Q: The target is an HTH marR-type domain-containing protein from a Thermoprotei archaeon, and the chain shown may be only one domain of it. The binder is an antibody Fv, numbered straight along each chain, with H: marking the heavy chain and L: the light chain. How does the starting design sit?

Target sequence: MCLEDEEFMVLYAIFKTPSISVNQLYRRLRGRISKVKMIEVLKKLTEAGLVKRVRDPRHKQRIMLFLKDDVQRLARSIVEKTRETAKNSIVERADSLLRKYLIVASKISDPIVRDFLKRLVLAEIAEFLNTNNGLR

Starting design: VH: QVQLVQSGAEVKKPGESLKISCKGSGYTSEYELTGWVRQKPGKGLEWVGIILPTLGAARYSPSFQGLVTFSADKSSSTAYLQWSSLQASDTAIYYCARYSAATKKVLEEVWGQGTTVTVSS VL: QSVLTQPPSASGTPGQRVTISCSGGSSNIGGGSVNWYQQLPATAPKLLIYNDNKRPSGVSDRFSGSKSGTSASLAISGLQSVDEADYFCAADDDPNDPTLFGGGTKLTVL

Here is the predicted structure of the unmutated complex.
């Protein structure tokens, strides 16, 4: 009923960078996932309809990756910063993400999409804890 | 009825290592954040940093970066604060605090009772 | 180097209204939210006010907070002997920066 870690990593990377190529995705995830496993996961997620593959019109040998449109929109609605949240403390930002997730998740029946959105919130909290401690 | 229980007082010598704990009960969430605050004898409060126990992601106050390490045990709802080499200047009370507001209209912040750490030769 | 400045002490008599000030700058109070904490003798701090002027559940409406520019204020009306404690303001220093605490104000109830 839930995503494997590698499945989540692939979905999250595509969410963060819509249109990412397969080669760019591997470069981003190498060290955490093997290329063989990444290709296997991509095939599985594509067959499940969660990932779309689109040929690059400018470079026909390049395949661009996107999440299913409604999943991308739902994920963005949870994590998108507003003017009001930009000034919030770490704790208030985490609370805002979680409140948005709970509202969205109450409307989602697909358990895989719910699990992705749940783990998305955790990953976003971890990201802003780890980035820019004022010491780039 | 969230409660935070911290480990007991410690008396140490400079150079020794130490790990103190903060165990929660009641409301438990994968999104719960745990903060650490220091209060030296007769002084005010100083923010040490914050950890997301579920993923181990942490952010340290610049004054404490490299001096302490946060960790957590997800299965026991316990967060840890740890020194590899204590100094006399680390003598203080250390508080943990937890933030869990997702199910309530208002923010909820709960503090542990504090762990007194005394470092002297 | 940023500092939140509070008077080191304040006093009042039962029934009076007392205010405690907290001065900061544009990178902390001016740009973000202010919290207030009460620390009774020999106890852990307790959140009194968050997000400038909001009270958590269980905090008396005798406590109120306000913010103007780069300064914040805690007001305690109907002063009681049990209000004798240390009071700290707190604010983040820029988005994603660490939390700053004021130096604390010791409130004495005469």

A: Structures and verdicts alike come from computation; nothing here has been tested at a bench. In the model, the binder lies across two target helices, one running through Val91, Asp95 and Leu98, the other through Lys118, Leu122 and Ala126. The heavy chain does most of the work. H:Tyr31, H:Leu52, H:Thr54 and H:Leu55 gather around the greasy Leu122, while H:Leu33 and H:Tyr99 rest on Val91. H:Glu30 forms a salt bridge with target Lys118, joining opposite charges at the rim. The light chain contributes little beyond L:Asp92, which touches target Ser89. Each mutant is compared with the parent, the best design so far.

Q: Consider H:leucine 52 to phenylalanine in CDR-H2, together with L:proline 95 to serine in CDR-L3. Do they raise, lower or preserve binding?

A: They are predicted to lower it, so the parent stays. H:Leu52 lies against target Leu122, Ile125 and Ala126, whereas L:Pro95 has no lasting contact. The mutant's interface can't be modelled with confidence, so its new contacts are unknown. Phenylalanine is also greasy but bulkier, and may not fit that patch; the pairing leaves the blame undivided.

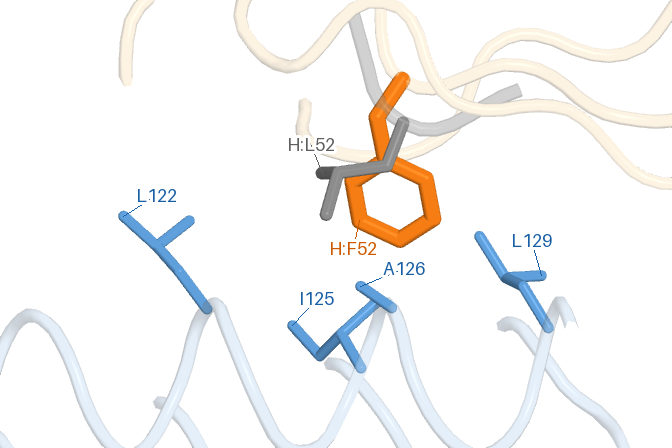
Close-up of H:leucine 52 to phenylalanine, laid onto the parent's pose, with the old side chain gray, the new one orange and target Leu122, Ile125, Ala126 and Leu129 blue. These views use one predicted model apiece and draw its polar contacts as dashes; the text counts only contacts that most of the models share.

Q: Might H:tyrosine 99 to isoleucine, in CDR-H3, be expected to bind the target more poorly?

A: Yes, poorer binding is expected, and the parent is kept. H:Tyr99 packs against target Val91. Isoleucine is greasy too, but it has no aromatic ring, and losing that broad face may be what costs the design. The model gives no dependable picture of what isoleucine touches instead.

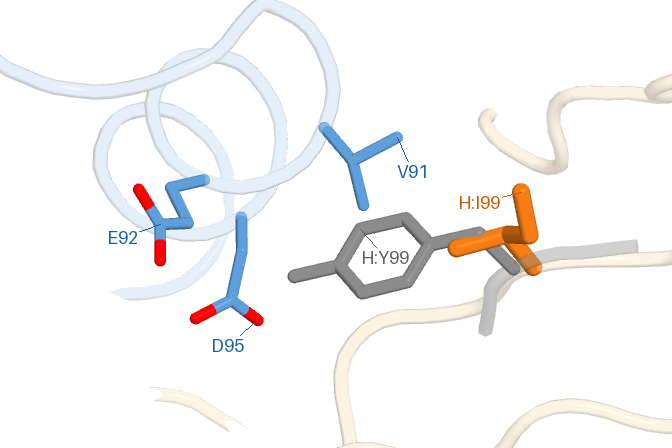
Close-up of H:tyrosine 99 to isoleucine, with target Val91, Glu92 and Asp95 drawn.

Q: Would H:arginine 59 to asparagine in CDR-H2, made with H:lysine 105 to leucine in CDR-H3, compromise the hold on the target?

A: Yes, the computed hold weakens, and neither substitution is kept. H:Arg59 stretches over target Ile90, Leu129 and Asn133; H:Lys105 only grazes target Arg99. Asparagine is much shorter than arginine and probably can't cover the same ground. The two changes aren't separated here, and the mutant's own contacts remain unresolved.

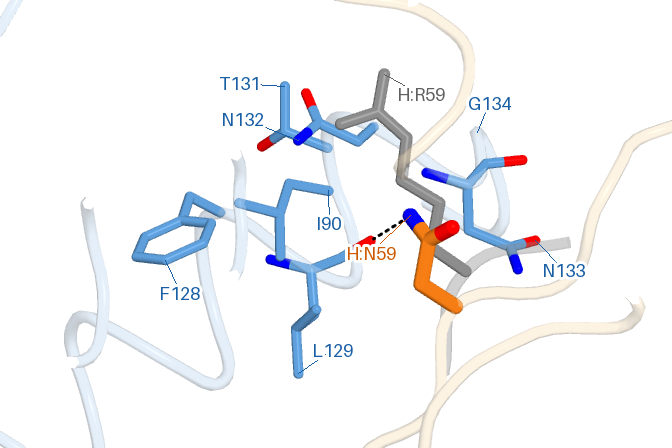
Close-up of H:arginine 59 to asparagine, with target Ile90, Phe128, Leu129, Thr131, Asn132, Asn133 and Gly134 drawn.

Q: Rate H:isoleucine 50 to tryptophan, in CDR-H2: helps, hurts or neutral?

A: It hurts, by prediction, so isoleucine remains. H:Ile50 meets target Ile90, one greasy side chain against another. Tryptophan keeps the greasy character but is far larger, and the likely problem is room. No reliable placement of the new ring is available to confirm that.

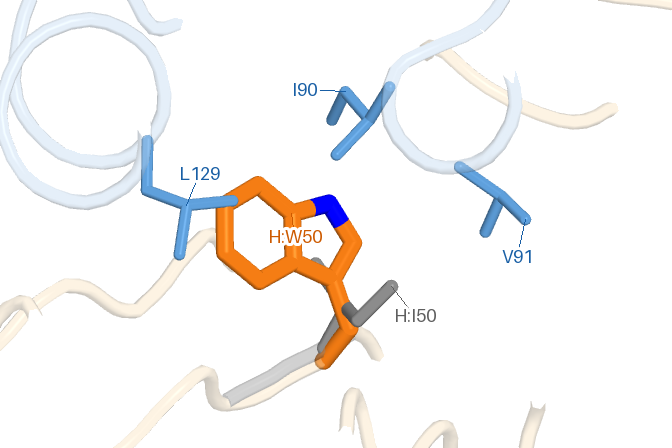
Close-up of H:isoleucine 50 to tryptophan, laid onto the parent's pose, with target Ile90, Val91 and Leu129 drawn.

Q: Take H:alanine 57 to tyrosine in CDR-H2 and L:aspartate 92 to glutamate in CDR-L3. What happens to binding?

A: It is predicted to fall, and the parent is unchanged. The small H:Ala57 nestles against target Ala126 and Leu129, and L:Asp92 touches target Ser89. Tyrosine is much larger than alanine and may crowd its site; glutamate keeps the charge but is longer. Either could be responsible, since the mutant's interface is too uncertain to read.

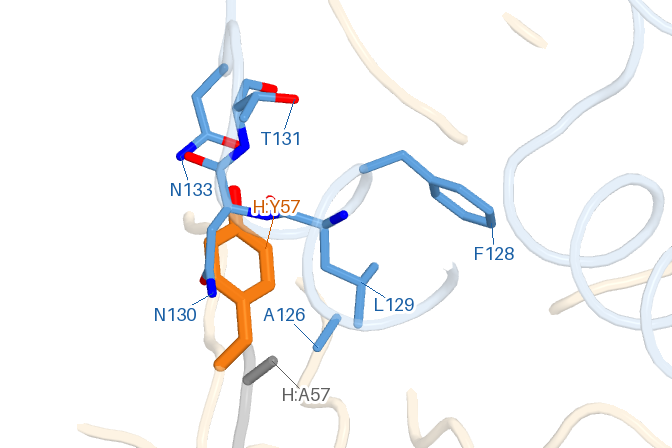
Close-up of H:alanine 57 to tyrosine, laid onto the parent's pose, with target Ala126, Phe128, Leu129, Asn130, Thr131 and Asn133 drawn.

Q: Might the mutant with H:leucine 33 to phenylalanine, in CDR-H1, bind more poorly?

A: Yes, the modelling expects weaker binding, and leucine stays. H:Leu33 packs on target Val91. Because phenylalanine is greasy as well, lost greasiness is an unlikely cause; its larger, flat ring may simply suit the space less well. The contacts it would make can't be stated with any certainty.

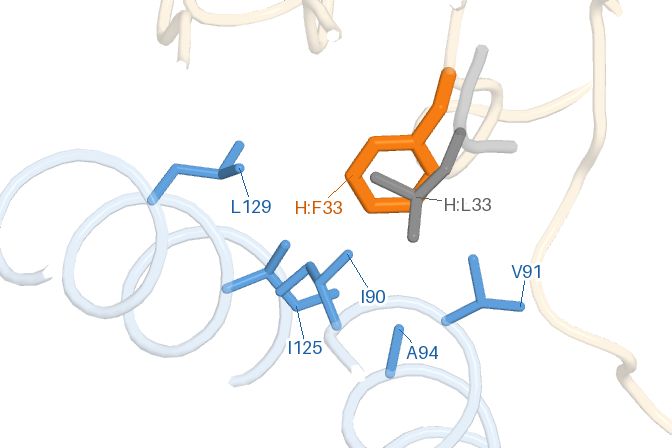
Close-up of H:leucine 33 to phenylalanine, with target Ile90, Val91, Ala94, Ile125 and Leu129 drawn.

Q: Returning to CDR-H2, would H:arginine 59 to tyrosine compromise the hold?

A: Probably, according to the predictions, and arginine is retained. This substitution stands alone, so the drop belongs to position 59. Tyrosine is large, but it lacks arginine's long, flexible, charged chain, which in the parent covers target Ile90, Leu129 and Asn133. Bulk alone therefore seems a poor replacement, though no trusted pose shows where the ring goes.

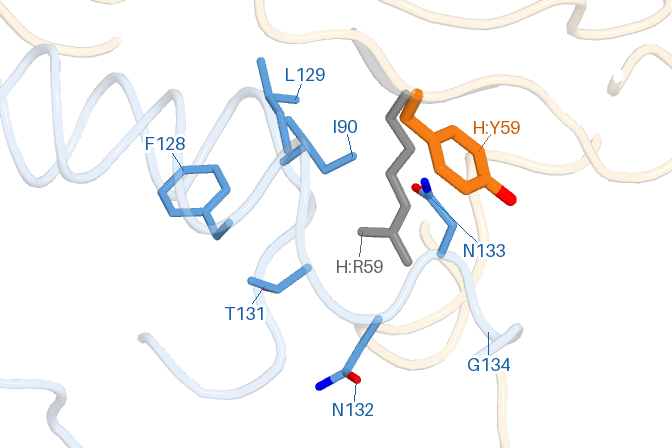
Close-up of H:arginine 59 to tyrosine, laid onto the parent's pose, with target Ile90, Phe128, Leu129, Thr131, Asn132, Asn133 and Gly134 drawn.

Q: Rate H:leucine 33 to phenylalanine combined with H:tyrosine 99 to leucine: helps, hurts or neutral?

A: The pair is predicted to hurt, and the parent carries on as before. Both original residues pack on target Val91, so this mutant moves the aromatic ring from CDR-H3 to CDR-H1. The swap doesn't appear to compensate: an aromatic at one position may not do the job of an aromatic at the other. The model settles on no clear arrangement for either new side chain.

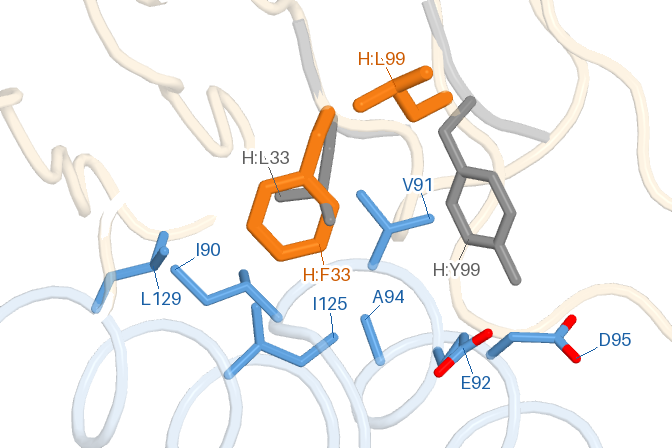
Close-up of H:leucine 33 to phenylalanine and H:tyrosine 99 to leucine, laid onto the parent's pose, with target Ile90, Val91, Glu92, Ala94, Asp95, Ile125 and Leu129 drawn.

Q: Consider H:arginine 59 to glutamine with L:aspartate 97 to tyrosine in CDR-L3. Is binding raised, lowered or preserved?

A: Lowered, by prediction, and both positions keep their parent residues. Glutamine is longer than asparagine but still shorter than arginine, and uncharged, so it may not cover target Ile90, Leu129 and Asn133 as well. L:Asp97 has no steady contact in the parent, yet a share of the loss from tyrosine can't be excluded. The mutant's contacts are left undefined.

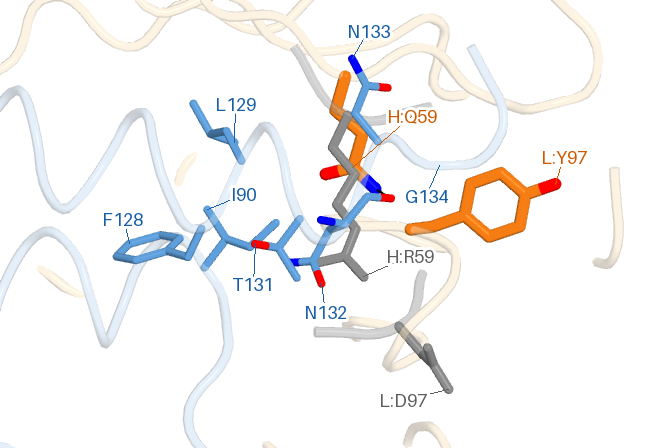
Close-up of H:arginine 59 to glutamine, made with L:aspartate 97 to tyrosine, with target Ile90, Phe128, Leu129, Thr131, Asn132, Asn133 and Gly134 drawn.

Q: Might H:threonine 54 to tryptophan in CDR-H2, plus H:leucine 107 to lysine in CDR-H3, be expected to bind more poorly?

A: Yes, a poorer binder is expected, and the parent holds its place. H:Thr54 packs on target Leu122 and H:Leu107 on target Asp95. On charge alone, lysine near an aspartate looks attractive, so the contacts don't explain the result. The bulk of tryptophan may be to blame, but nothing here separates the two substitutions.

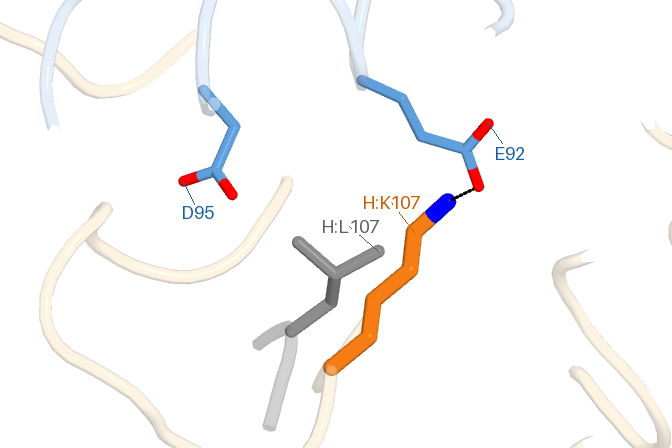
Close-up of H:leucine 107 to lysine, with target Glu92 and Asp95 drawn.

Q: Would H:alanine 58 to glutamate in CDR-H2, with L:proline 95 to leucine in CDR-L3, compromise the hold?

A: Yes, the predicted hold is poorer, so neither goes forward. H:Ala58 only brushes target Leu129 and Asn130, and L:Pro95 makes no steady contact. Glutamate brings size and a negative charge close to a greasy leucine, a plausible drawback. That remains a guess, with the changes made together and the mutant's interface unsettled.

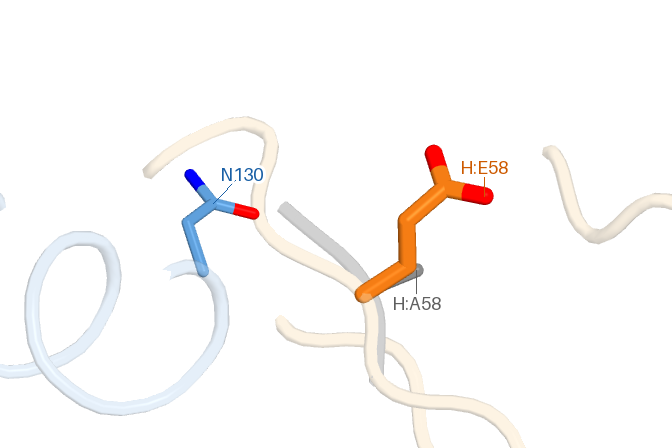
Close-up of H:alanine 58 to glutamate, laid onto the parent's pose, with target Asn130 drawn.

Q: Rate H:alanine 101 to leucine, in CDR-H3: helps, hurts or neutral?

A: It helps, and by a large predicted margin; this mutant becomes the parent. H:Ala101 merely skims target Asp95, while H:Leu101 packs on both Ala94 and Asp95. The larger greasy side chain probably fills space that alanine leaves empty. There is a price: H:Tyr31 no longer packs on target Val121 and Leu122, and H:Ile50 lets go of Ile90.

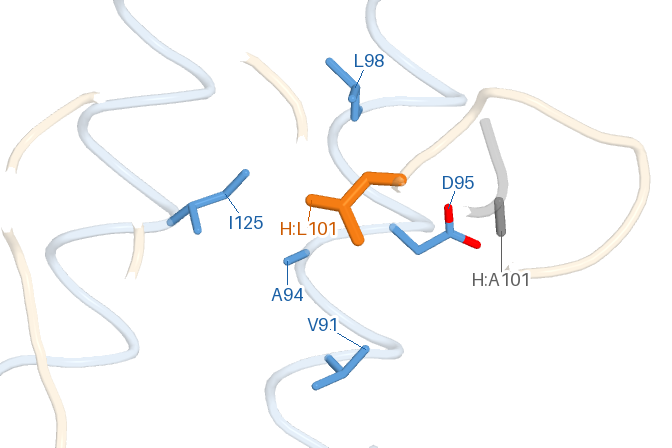
Close-up of H:alanine 101 to leucine, with the old binder laid onto the new pose and target Val91, Ala94, Asp95, Leu98 and Ile125 drawn.

Q: With H:Leu101 in place, consider H:tyrosine 31 to phenylalanine in CDR-H1 and L:aspartate 97 to glutamine in CDR-L3. What do they do to binding?

A: They are predicted to raise it, and both join H:Leu101 in the parent. H:Tyr31 packs on target Leu98 and Lys118; H:Phe31 keeps those and adds Val121 and Leu122. Without tyrosine's hydroxyl, the ring is greasier, which plausibly suits these neighbors. H:Leu52 and H:Thr54 also gain packing on Leu122, though H:Leu107 loses Asp95. L:Gln97 only grazes target Ile90, but its share in the gain isn't isolated.

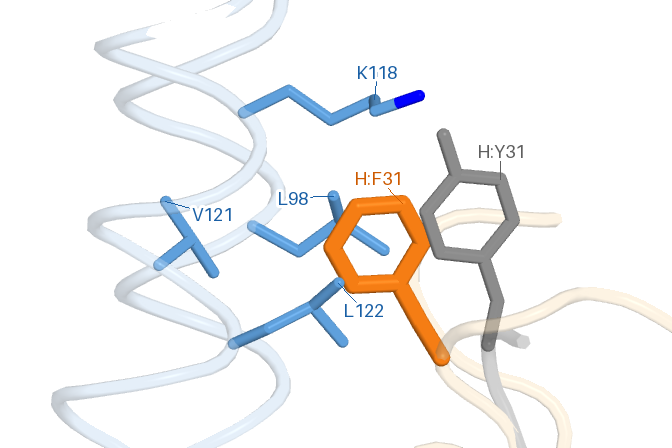
Close-up of H:tyrosine 31 to phenylalanine, with target Leu98, Lys118, Val121 and Leu122 drawn.

Q: Might H:leucine 52 to valine, in CDR-H2, bind the target more poorly?

A: Yes, much more poorly by prediction, so the parent keeps leucine. H:Leu52 reaches target Leu122, Ile125 and Ala126; H:Val52 gives up all three and packs on Leu129 instead. Valine is greasy but shorter, which probably explains the lost reach. The damage spreads: H:Phe31 loses Val121, H:Leu33 loses Val91 and H:Thr54 loses Leu122. H:Leu55 gains Ala126, evidently too little to compensate.

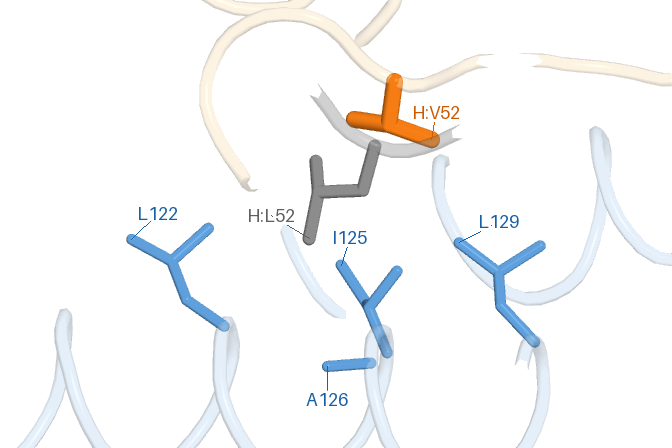
Close-up of H:leucine 52 to valine, with target Leu122, Ile125, Ala126 and Leu129 drawn.

Q: Would H:valine 106 to leucine in CDR-H3, together with L:aspartate 94 to serine in CDR-L3, compromise the hold?

A: Unlikely; the predicted hold stays about the same, and the parent is left as it is. H:Val106 has only a faint touch on target Arg99, which leucine loses, while L:Ser94 picks up an equally faint one on Asn88. Elsewhere, H:Leu55 gains Ala126, but H:Glu30 no longer packs on Lys118 and L:Asn51 loses its backbone hydrogen bond to Glu92. These small gains and losses may roughly cancel.

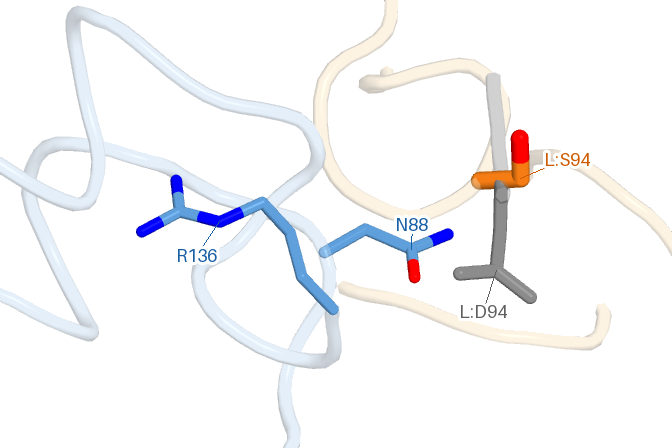
Close-up of L:aspartate 94 to serine, with target Asn88 and Arg136 drawn.

Q: Which design finishes best?

A: The parent carrying H:Leu101, H:Phe31 and L:Gln97, predicted to be far better than the starting design.

Final design: VH: QVQLVQSGAEVKKPGESLKISCKGSGYTSEFELTGWVRQKPGKGLEWVGIILPTLGAARYSPSFQGLVTFSADKSSSTAYLQWSSLQASDTAIYYCARYSLATKKVLEEVWGQGTTVTVSS VL: QSVLTQPPSASGTPGQRVTISCSGGSSNIGGGSVNWYQQLPATAPKLLIYNDNKRPSGVSDRFSGSKSGTSASLAISGLQSVDEADYFCAADDDPNQPTLFGGGTKLTVL

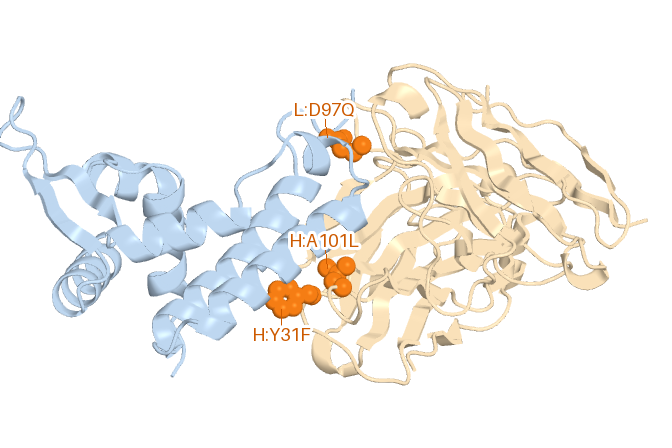
The whole final complex, with the target pale blue, the binder pale orange and the side chains that differ from the start shown as orange spheres.

Q: What does this target want from a binder?

A: The predictions favor a greasy heavy-chain surface fitted closely to the two helices. Around target Leu122, Ile125 and Ala126, position H:52 wants leucine: valine alone is much worse, and phenylalanine fares worse in a paired mutant. At H:31, phenylalanine suits Leu98, Val121 and Leu122, though its gain is shared with L:Gln97. At H:101, leucine against Ala94 and Asp95 is the clearest single improvement.

Near Val91, keep leucine at H:33 and tyrosine at H:99. At H:59, arginine outdoes asparagine, glutamine and tyrosine, with only tyrosine tested alone. Avoid tryptophan at H:50, even though isoleucine's own contact there proves dispensable. Be wary of large side chains at H:54 and H:57 and of glutamate at H:58, all tried only in pairs.

Polar partners belong at the edges: H:Glu30 with target Lys118, the backbones of H:Ala102 with Asp95 and L:Asn51 with Glu92, and L:Asp92 with the backbone of Ile90. Light-chain changes remain the least settled, because none is tried alone.